Mutating a nanobody against an Hsp20/alpha crystallin family protein

The target is an Hsp20/alpha crystallin family protein from unclassified Halobacteriales, possibly a single domain. Every structure and outcome here is a model's prediction, and none is an experimental result.

Target sequence: MTDGGAEAVDVHEYDDEIRVVADVPGTSRDRIDVRCDGRAVAIRADRDGPPFVARVDLPAYVDDGSGELQFNNGVLEVTFDRDTDPANIGFH

Starting nanobody, numbered sequentially rather than by an antibody scheme: EVQLQASGGGLVQPGGSLRLSCAASGITVGGYIMSWYRQAPGKQREVVATITKRGSTTYQDSVEGRFTISRDMAKNTVYLQMNSLKPEDTAVYFCNAFSFESEEGEYWGQGTQVTVSS

Predicted starting complex, target first:
Amino acid sequence: MTDGGAEAVDVHEYDDEIRVVADVPGTSRDRIDVRCDGRAVAIRADRDGPPFVARVDLPAYVDDGSGELQFNNGVLEVTFDRDTDPANIGFH
Amino acid sequence: EVQLQASGGGLVQPGGSLRLSCAASGITVGGYIMSWYRQAPGKQREVVATITKRGSTTYQDSVEGRFTISRDMAKNTVYLQMNSLKPEDTAVYFCNAFSFESEEGEYWGQGTQVTVSS
Repeated sequence: MTDGGAEAVDVHEYDDEIRVVADVPGTSRDRIDVRCDGRAVAIRADRDGPPFVARVDLPAYVDDGSGELQFNNGVLEVTFDRDTDPANIGFH
Repeated sequence: EVQLQASGGGLVQPGGSLRLSCAASGITVGGYIMSWYRQAPGKQREVVATITKRGSTTYQDSVEGRFTISRDMAKNTVYLQMNSLKPEDTAVYFCNAFSFESEEGEYWGQGTQVTVSS
């Protein structure tokens, strides 16, 4: 799998949540798109110069509508609730 | 061929309402993360509202409580209901479909103009 970029994304796993952290300088919160399908997260931010683009697989399933986004000093933090609903948990 | 046909824009007075439609062909809207974006003159494009594959919705802070994204699976169409419109909502509105599983990944519709002017 080719992740398509050199952008660094850290993923932190906790009992009840998954936290995705990225350094995204040169943009504003309204230009940051975070998309999640429950197993993966895509981050895109338009900015002066090259856009920030990153995709990361999550270590656990999350509720794809639960993302809480914080953006301070060029650091993006998105926190998702872990999804324990059996209908959403794959056996892959 | 995937097409996302956005329509429903127009000129309205402040406080008015519009409903945008995004009719999809070549994809099934339920298999994609569907979003509305907007771009005002001289500004970069920004995300306004998103509906996930599971049907969860998220909104830009400035439109939350006024705009509602929804979809009709039988009509393969995504909507943006815009209430209490303000001059700062003036922009071209675009629909977008995104999937982690699709080789293309992302599709854009052409825009529909929304103008809020007194």

The binder starts with Ile33, Asn96, Phe98, Phe100 and Glu106 gathered around target Arg35. Its framework meets target Arg31 and Asp33, while CDR2 reaches target Asp64. Each round mutates the incumbent, the best design so far, and is compared with it.

Round 1 combines p.Ile33Tyr in CDR1 and p.Phe100Asn in CDR3. Both original residues pack on target Arg35, Cys36 and Asp37, and Phe100 also covers Ala40, Val41 and Ala42. The predicted change in binding is a large decrease, with no reliable pose. Crowding at 33 or lost hydrophobic surface at 100 could be responsible. Both are discarded.

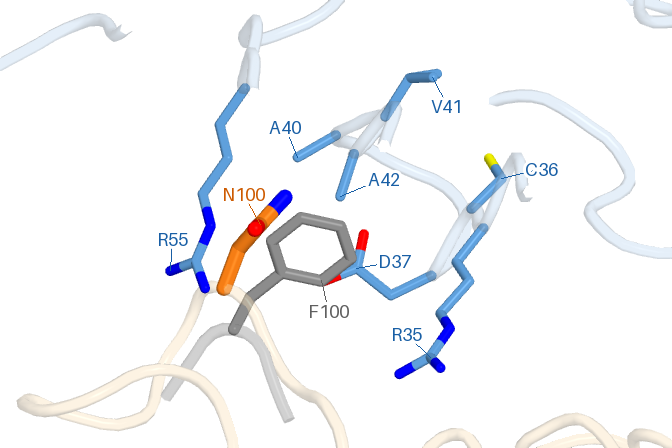
p.Phe100Asn near target Arg35, Cys36 and Ala42, with the old side chain gray, the new one orange and target residues blue. Only one of the repeated predictions is pictured each time, with dashes for its possible hydrogen bonds; the description keeps to bonds found in a majority of the models.

Round 2 makes p.Ile33Val and p.Phe100Tyr at the same two packing positions, plus p.Thr58Val in CDR2, where threonine grazes target Gly65. The variant is predicted to bind far worse and is dropped. It cannot be placed confidently, so the contacts do not reveal which of these modest changes matters.

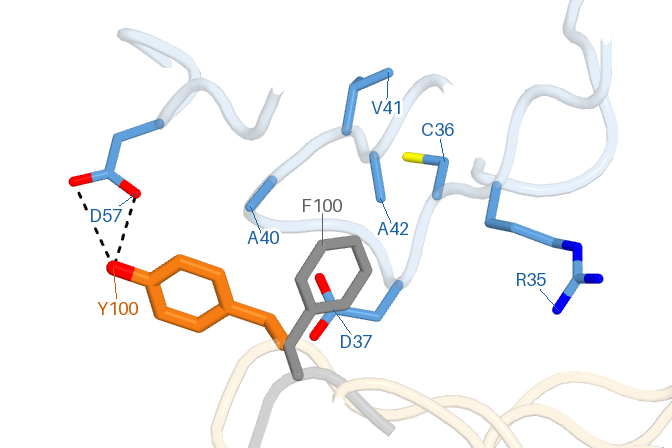
p.Phe100Tyr near target Cys36, Ala40 and Asp57.

Round 3 tries p.Ser56Ile in CDR2, where serine lightly brushes target Asp63, Asp64 and Gly65. The mutation leaves the modelled binder less sticky and is not kept. Ile56 packs on Gly65, and binder Arg54 gains a salt bridge to Asp64, but a hydrophobic branch may suit this acidic loop less than a hydroxyl does.

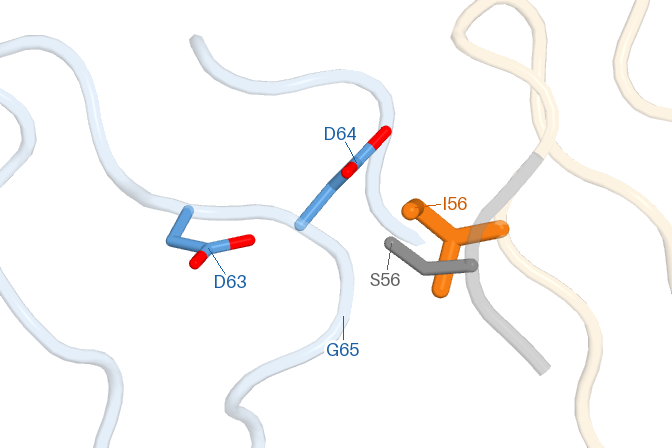
p.Ser56Ile beside target Asp63, Asp64 and Gly65.

Round 4 tests p.Glu104Arg, reversing a CDR3 charge that has no steady target contact. The binder's predicted hold is essentially unchanged. Arginine finds no lasting partner either, which probably explains the indifference. The starting design stays.

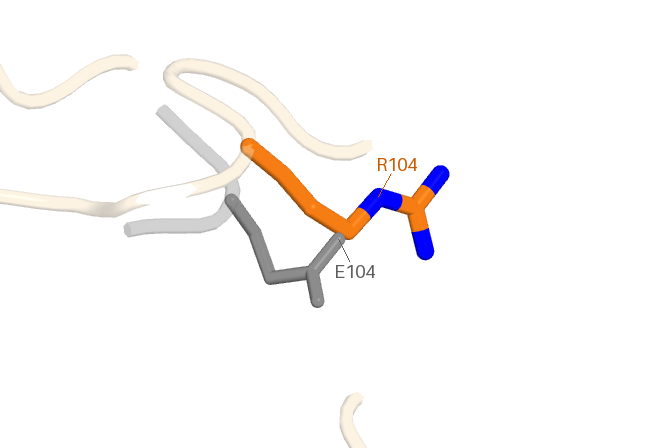
p.Glu104Arg, with no target residue close enough to draw.

Round 5 pairs p.Thr52Arg with p.Thr58Ser in CDR2. Thr52 packs on and hydrogen-bonds to target Asp64, while Thr58 skims Gly65. The computed change in binding is negligible. Arg52 packs on Asp64 without forming a salt bridge, Ser58 has no steady contact, and binder Ile33 leaves target Asp37. A nearby opposite charge apparently guarantees nothing, and neither mutation is retained.

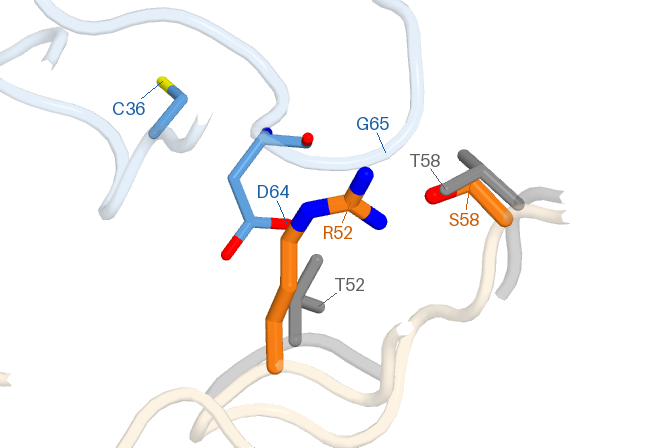
p.Thr52Arg and p.Thr58Ser near target Cys36, Asp64 and Gly65.

Round 6 brings together p.Val29Ser in CDR1, p.Glu104Arg and p.Glu106Tyr. Only Glu106 has a steady contact, a salt bridge to target Arg35. This variant is predicted to bind better and becomes the incumbent. Tyr106 packs on target Arg35 and Arg44, as aromatic rings often do with arginine, while Ser29 and Arg104 remain unengaged. Binder Ser35 and the Ile33 backbone gain hydrogen bonds to Arg35, and binder Gln44 gains one to target Asp48. Tyrosine is a plausible contributor, but its effect is not isolated.

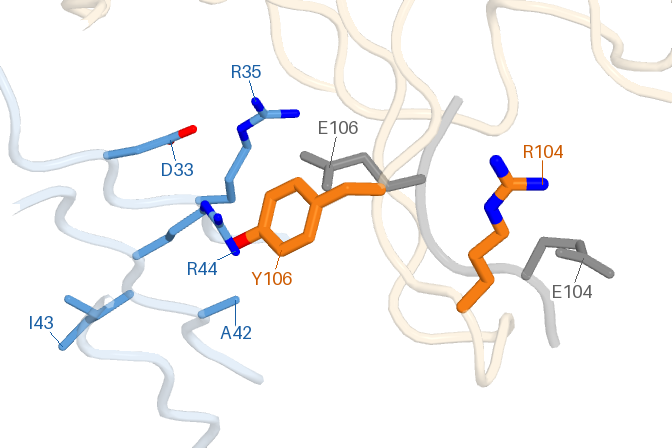
p.Glu106Tyr and p.Glu104Arg, with target Arg35, Ala42 and Arg44.

Round 7 applies p.Ser29Phe, at a position without steady contact, and p.Tyr106Asp, removing the ring from target Arg35 and Arg44. The pair makes the modelled binder no more or less sticky. Phe29 stays unengaged, Asp106 forms a salt bridge with Arg35, and binder Trp108 packs on Arg44. Binder Ile33 and Ser35 lose their hydrogen bonds to Arg35, so gains and losses may cancel. The incumbent stands.

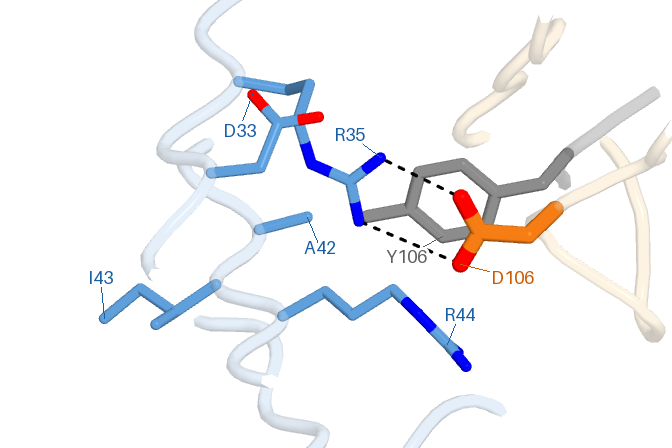
p.Tyr106Asp near target Arg35 and Arg44.

Round 8 combines p.Ser56Asn, p.Asn96Tyr and p.Tyr106Phe. In the incumbent, Ser56 hydrogen-bonds to target Asp64, Asn96 hydrogen-bonds to Arg35, and Tyr106 lies against Arg35 and Arg44. The predicted hold is far weaker, and no trustworthy pose emerges. A bulky ring at 96 could disrupt the cluster around Arg35, though the other mutations may share the blame. All are dropped.

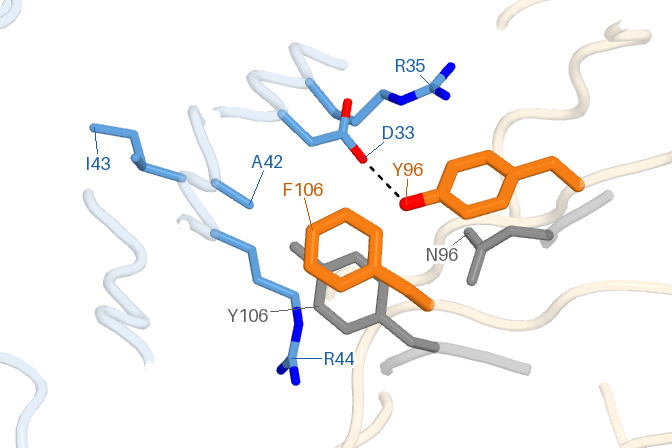
p.Tyr106Phe and p.Asn96Tyr near target Asp33, Arg35 and Arg44.

Round 9 makes p.Arg54Gly in CDR2, where arginine packs on target Asp64 and forms a salt bridge with Asp83. Computed binding decreases, so the incumbent stays. Glycine has no steady contact, binder Thr52 loses its hydrogen bond to Asp64, and binder Ile33 slips off target Cys36 and Asp37. Having no side chain here may loosen the loop.

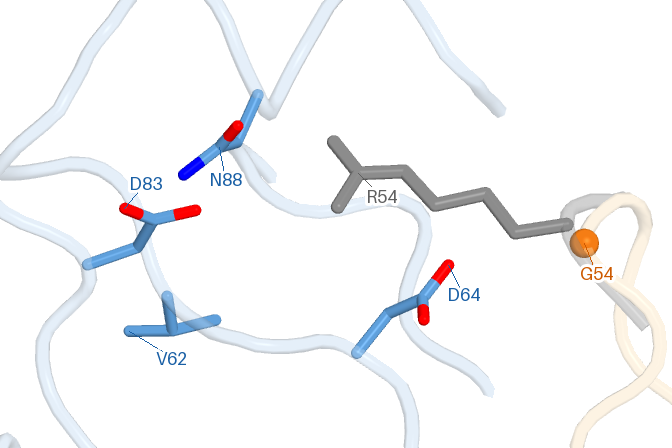
p.Arg54Gly near target Asp64, Asp83 and Asn88.

Round 10 tries p.Ile33Asn with p.Asn96Gln. Both original residues hydrogen-bond to target Arg35, Ile33 through its backbone, and Ile33 also packs along Arg35 to Asp37. The variant is predicted to bind far worse, has no dependable pose and is discarded. Lost nonpolar packing or an overlong amide could each disturb the fit around Arg35.

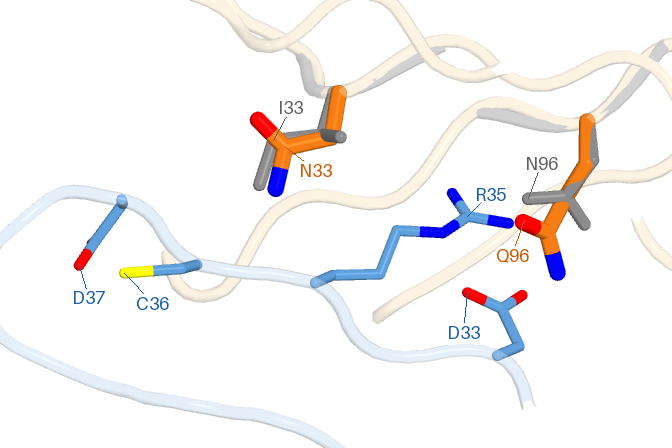
p.Ile33Asn and p.Asn96Gln, laid onto the earlier design's pose, near target Arg35, Cys36 and Asp37.

Round 11 tests p.Thr52Met, replacing a residue that packs on and hydrogen-bonds to target Asp64. The modelled binder becomes stickier, and the mutation is carried forward. Met52 keeps the packing without the hydrogen bond. Binder Ser56 gains a hydrogen bond to the target Gly65 backbone and Trp108 packs on target Arg44, although Ile33 leaves Cys36 and Asp37. A flexible, uncharged side chain may settle here better than threonine or arginine.

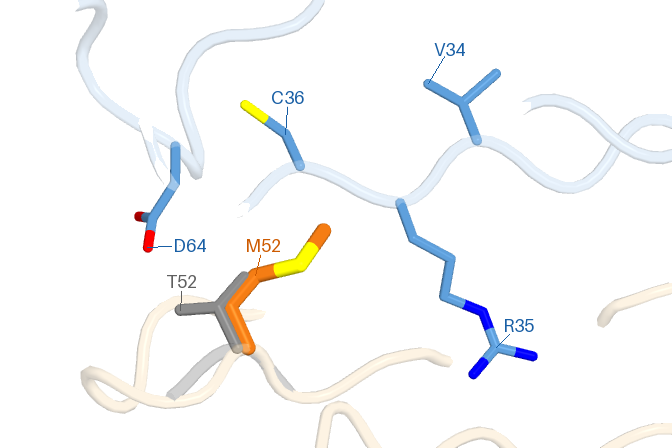
p.Thr52Met among target Val34, Arg35, Cys36 and Asp64.

Round 12 pairs p.Arg54Ser with p.Ser99Met in CDR3. Arg54 now forms a salt bridge with target Asp64 and packs on Asn88, while Ser99 grazes Arg55. The predicted hold is stronger, making this the incumbent. Ser54 hydrogen-bonds to Asp64, which glycine's missing side chain could not do, and Met99 still only grazes Arg55. Binder Met52 adds packing on target Arg35, and the backbones of Asn96 and Glu103 gain hydrogen bonds to Arg35 and Arg55 respectively. The previous round's Gly65 and Trp108 contacts disappear. The binder may seat more closely, but neither mutation earns sole credit.

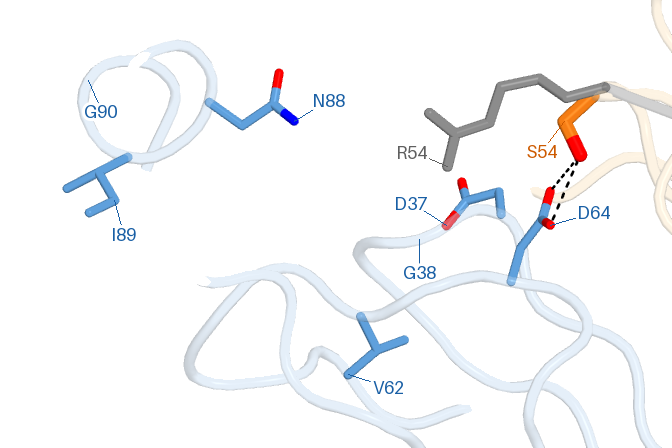
p.Arg54Ser near target Asp37, Asp64 and Asn88.

Round 13 combines p.Ile33Val and p.Lys53Arg in CDR2. Ile33 packs on and hydrogen-bonds to target Arg35, and Lys53 brushes Asp37 and Asp64. The computed change in binding is a decrease. Val33 keeps both contacts and Arg53 forms a salt bridge with Asp37, but binder Ser56 loses its hydrogen bond to Asp64. That loss, or valine's smaller surface, may outweigh the bridge. Neither mutation is kept.

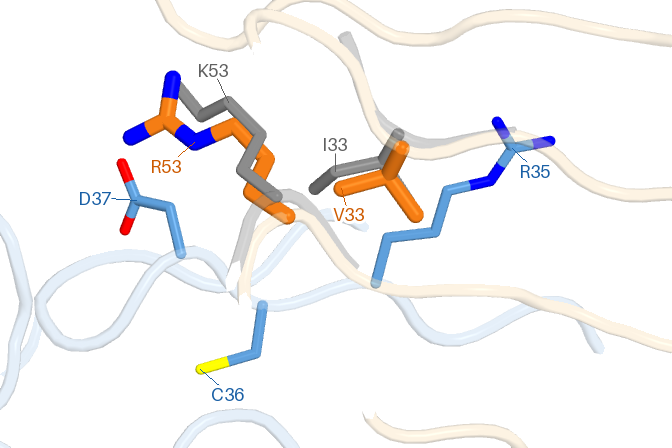
p.Ile33Val and p.Lys53Arg beside target Arg35, Cys36 and Asp37.

Round 14 makes p.Ala97Trp in CDR3, where alanine has only a glancing contact with target Arg35. The variant is predicted to bind worse and is set aside. Tryptophan touches Arg35 just as lightly, so the contacts do not explain the result. Its bulk might strain the binder's own loop.

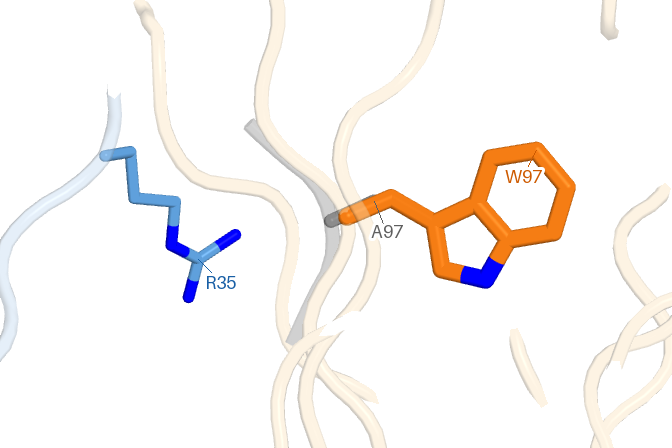
p.Ala97Trp near target Arg35.

Round 15 applies p.Ser54Gly and p.Ala97Val, changing a hydrogen-bond partner of target Asp64 and the residue that skims Arg35. The modelled binder is far less sticky, and the incumbent stands. Both new residues make only faint contact. Binder Met52 and Ser56 lose Asp64, and Asn96 loses its backbone bond to Arg35, despite new packing on target Arg44 and Arg47. Both glycine at 54 and bulk at 97 have already fared worse alone, so each may contribute.

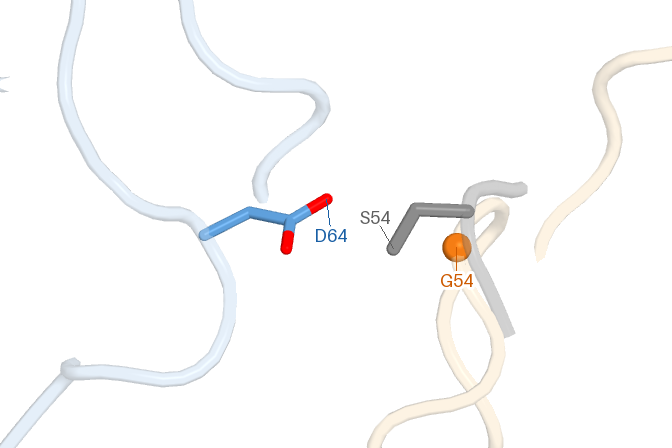
p.Ser54Gly beside target Asp64.

Round 16 combines p.Met52His, p.Met99Trp and p.Ser102Tyr. Met52 packs on target Arg35 and Asp64, Met99 grazes Arg55, and the Ser102 backbone hydrogen-bonds to Arg55. The predicted hold is far weaker. The binder takes a different pose, with His52 against target Asp30, Arg31 and Asp33 and neither new CDR3 ring in steady contact. The original arrangement may not accommodate these rings, and all are dropped.

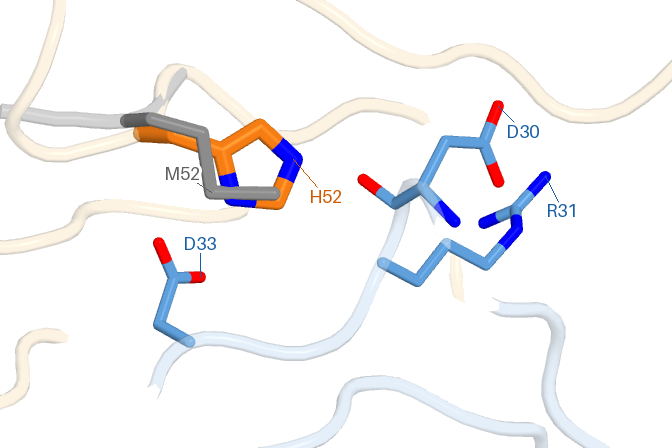
p.Met52His, with the old binder laid onto the new pose, near target Asp30, Arg31 and Asp33.

Round 17 tries p.Met99Ser, p.Glu103Asp and p.Tyr106Glu. Met99 brushes target Arg55, the Glu103 backbone hydrogen-bonds to it, and Tyr106 packs on Arg35 and Arg44. Computed binding shows a large decrease, so none is retained. Glu106 forms salt bridges with Arg35 and Arg44, but positions 99 and 103 disengage, and binder Ile33, Ser35 and Met52 each lose a contact with Arg35. Since aspartate at 106 was tolerated earlier, acidity alone seems an unlikely explanation.

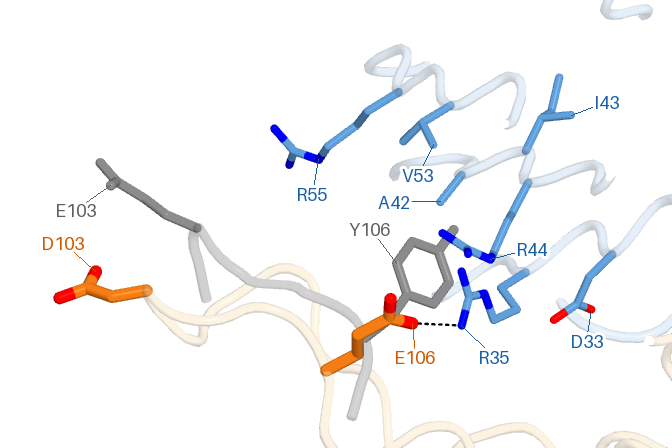
p.Tyr106Glu and p.Glu103Asp near target Arg35, Arg44 and Arg55.

Round 18 tests p.Phe100Tyr alone. Phe100 covers target Cys36, Asp37, Ala40, Val41 and Ala42, and its backbone hydrogen-bonds to Arg55. The variant is predicted to bind worse and is not kept. Tyr100 retains the backbone bond and adds a hydrogen bond to target Asp57, but packs only on Ala40 and Arg55. The hydroxyl probably draws the ring off its largely nonpolar patch.

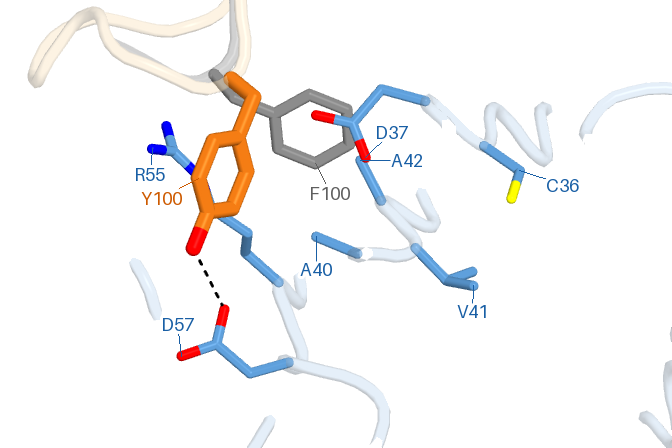
p.Phe100Tyr near target Ala40, Ala42, Arg55 and Asp57.

The best design overall comes from round 12 and carries p.Val29Ser, p.Thr52Met, p.Arg54Ser, p.Ser99Met, p.Glu104Arg and p.Glu106Tyr. It is predicted to bind far better than the start, with a confidently modelled interface.

Final sequence: EVQLQASGGGLVQPGGSLRLSCAASGITSGGYIMSWYRQAPGKQREVVATIMKSGSTTYQDSVEGRFTISRDMAKNTVYLQMNSLKPEDTAVYFCNAFMFESERGYYWGQGTQVTVSS

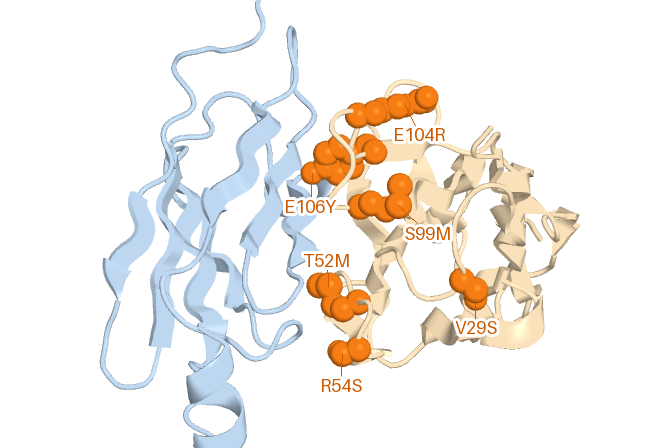
The whole final complex, with the target pale blue, the binder pale orange and side chains that differ from the start as orange spheres.

The predictions favor a binder that surrounds target Arg35, with packing from Ile33, Met52, Phe98 and Tyr106 and hydrogen bonds from Ser35, Asn96 and the Ile33 backbone. Position 106 also seems to accept aspartate. The target patch from Cys36 to Ala42 prefers phenylalanine at binder position 100, and target Arg55 takes backbone hydrogen bonds from CDR3. Target Asp64 suits flexible methionine at 52 and small hydroxyls at 54 and 56. The framework supports these contacts, with Tyr37 on target Asp33 and Asp61 paired with target Arg29.

The predictions argue against glycine at binder position 54, isoleucine at 56, bulk at 97 and tyrosine at 100. Replacing Ile33 or Asn96 also looks risky, though neither was changed alone. They favor preserving the close fit around target Arg35 and Asp64 over adding salt bridges at its expense.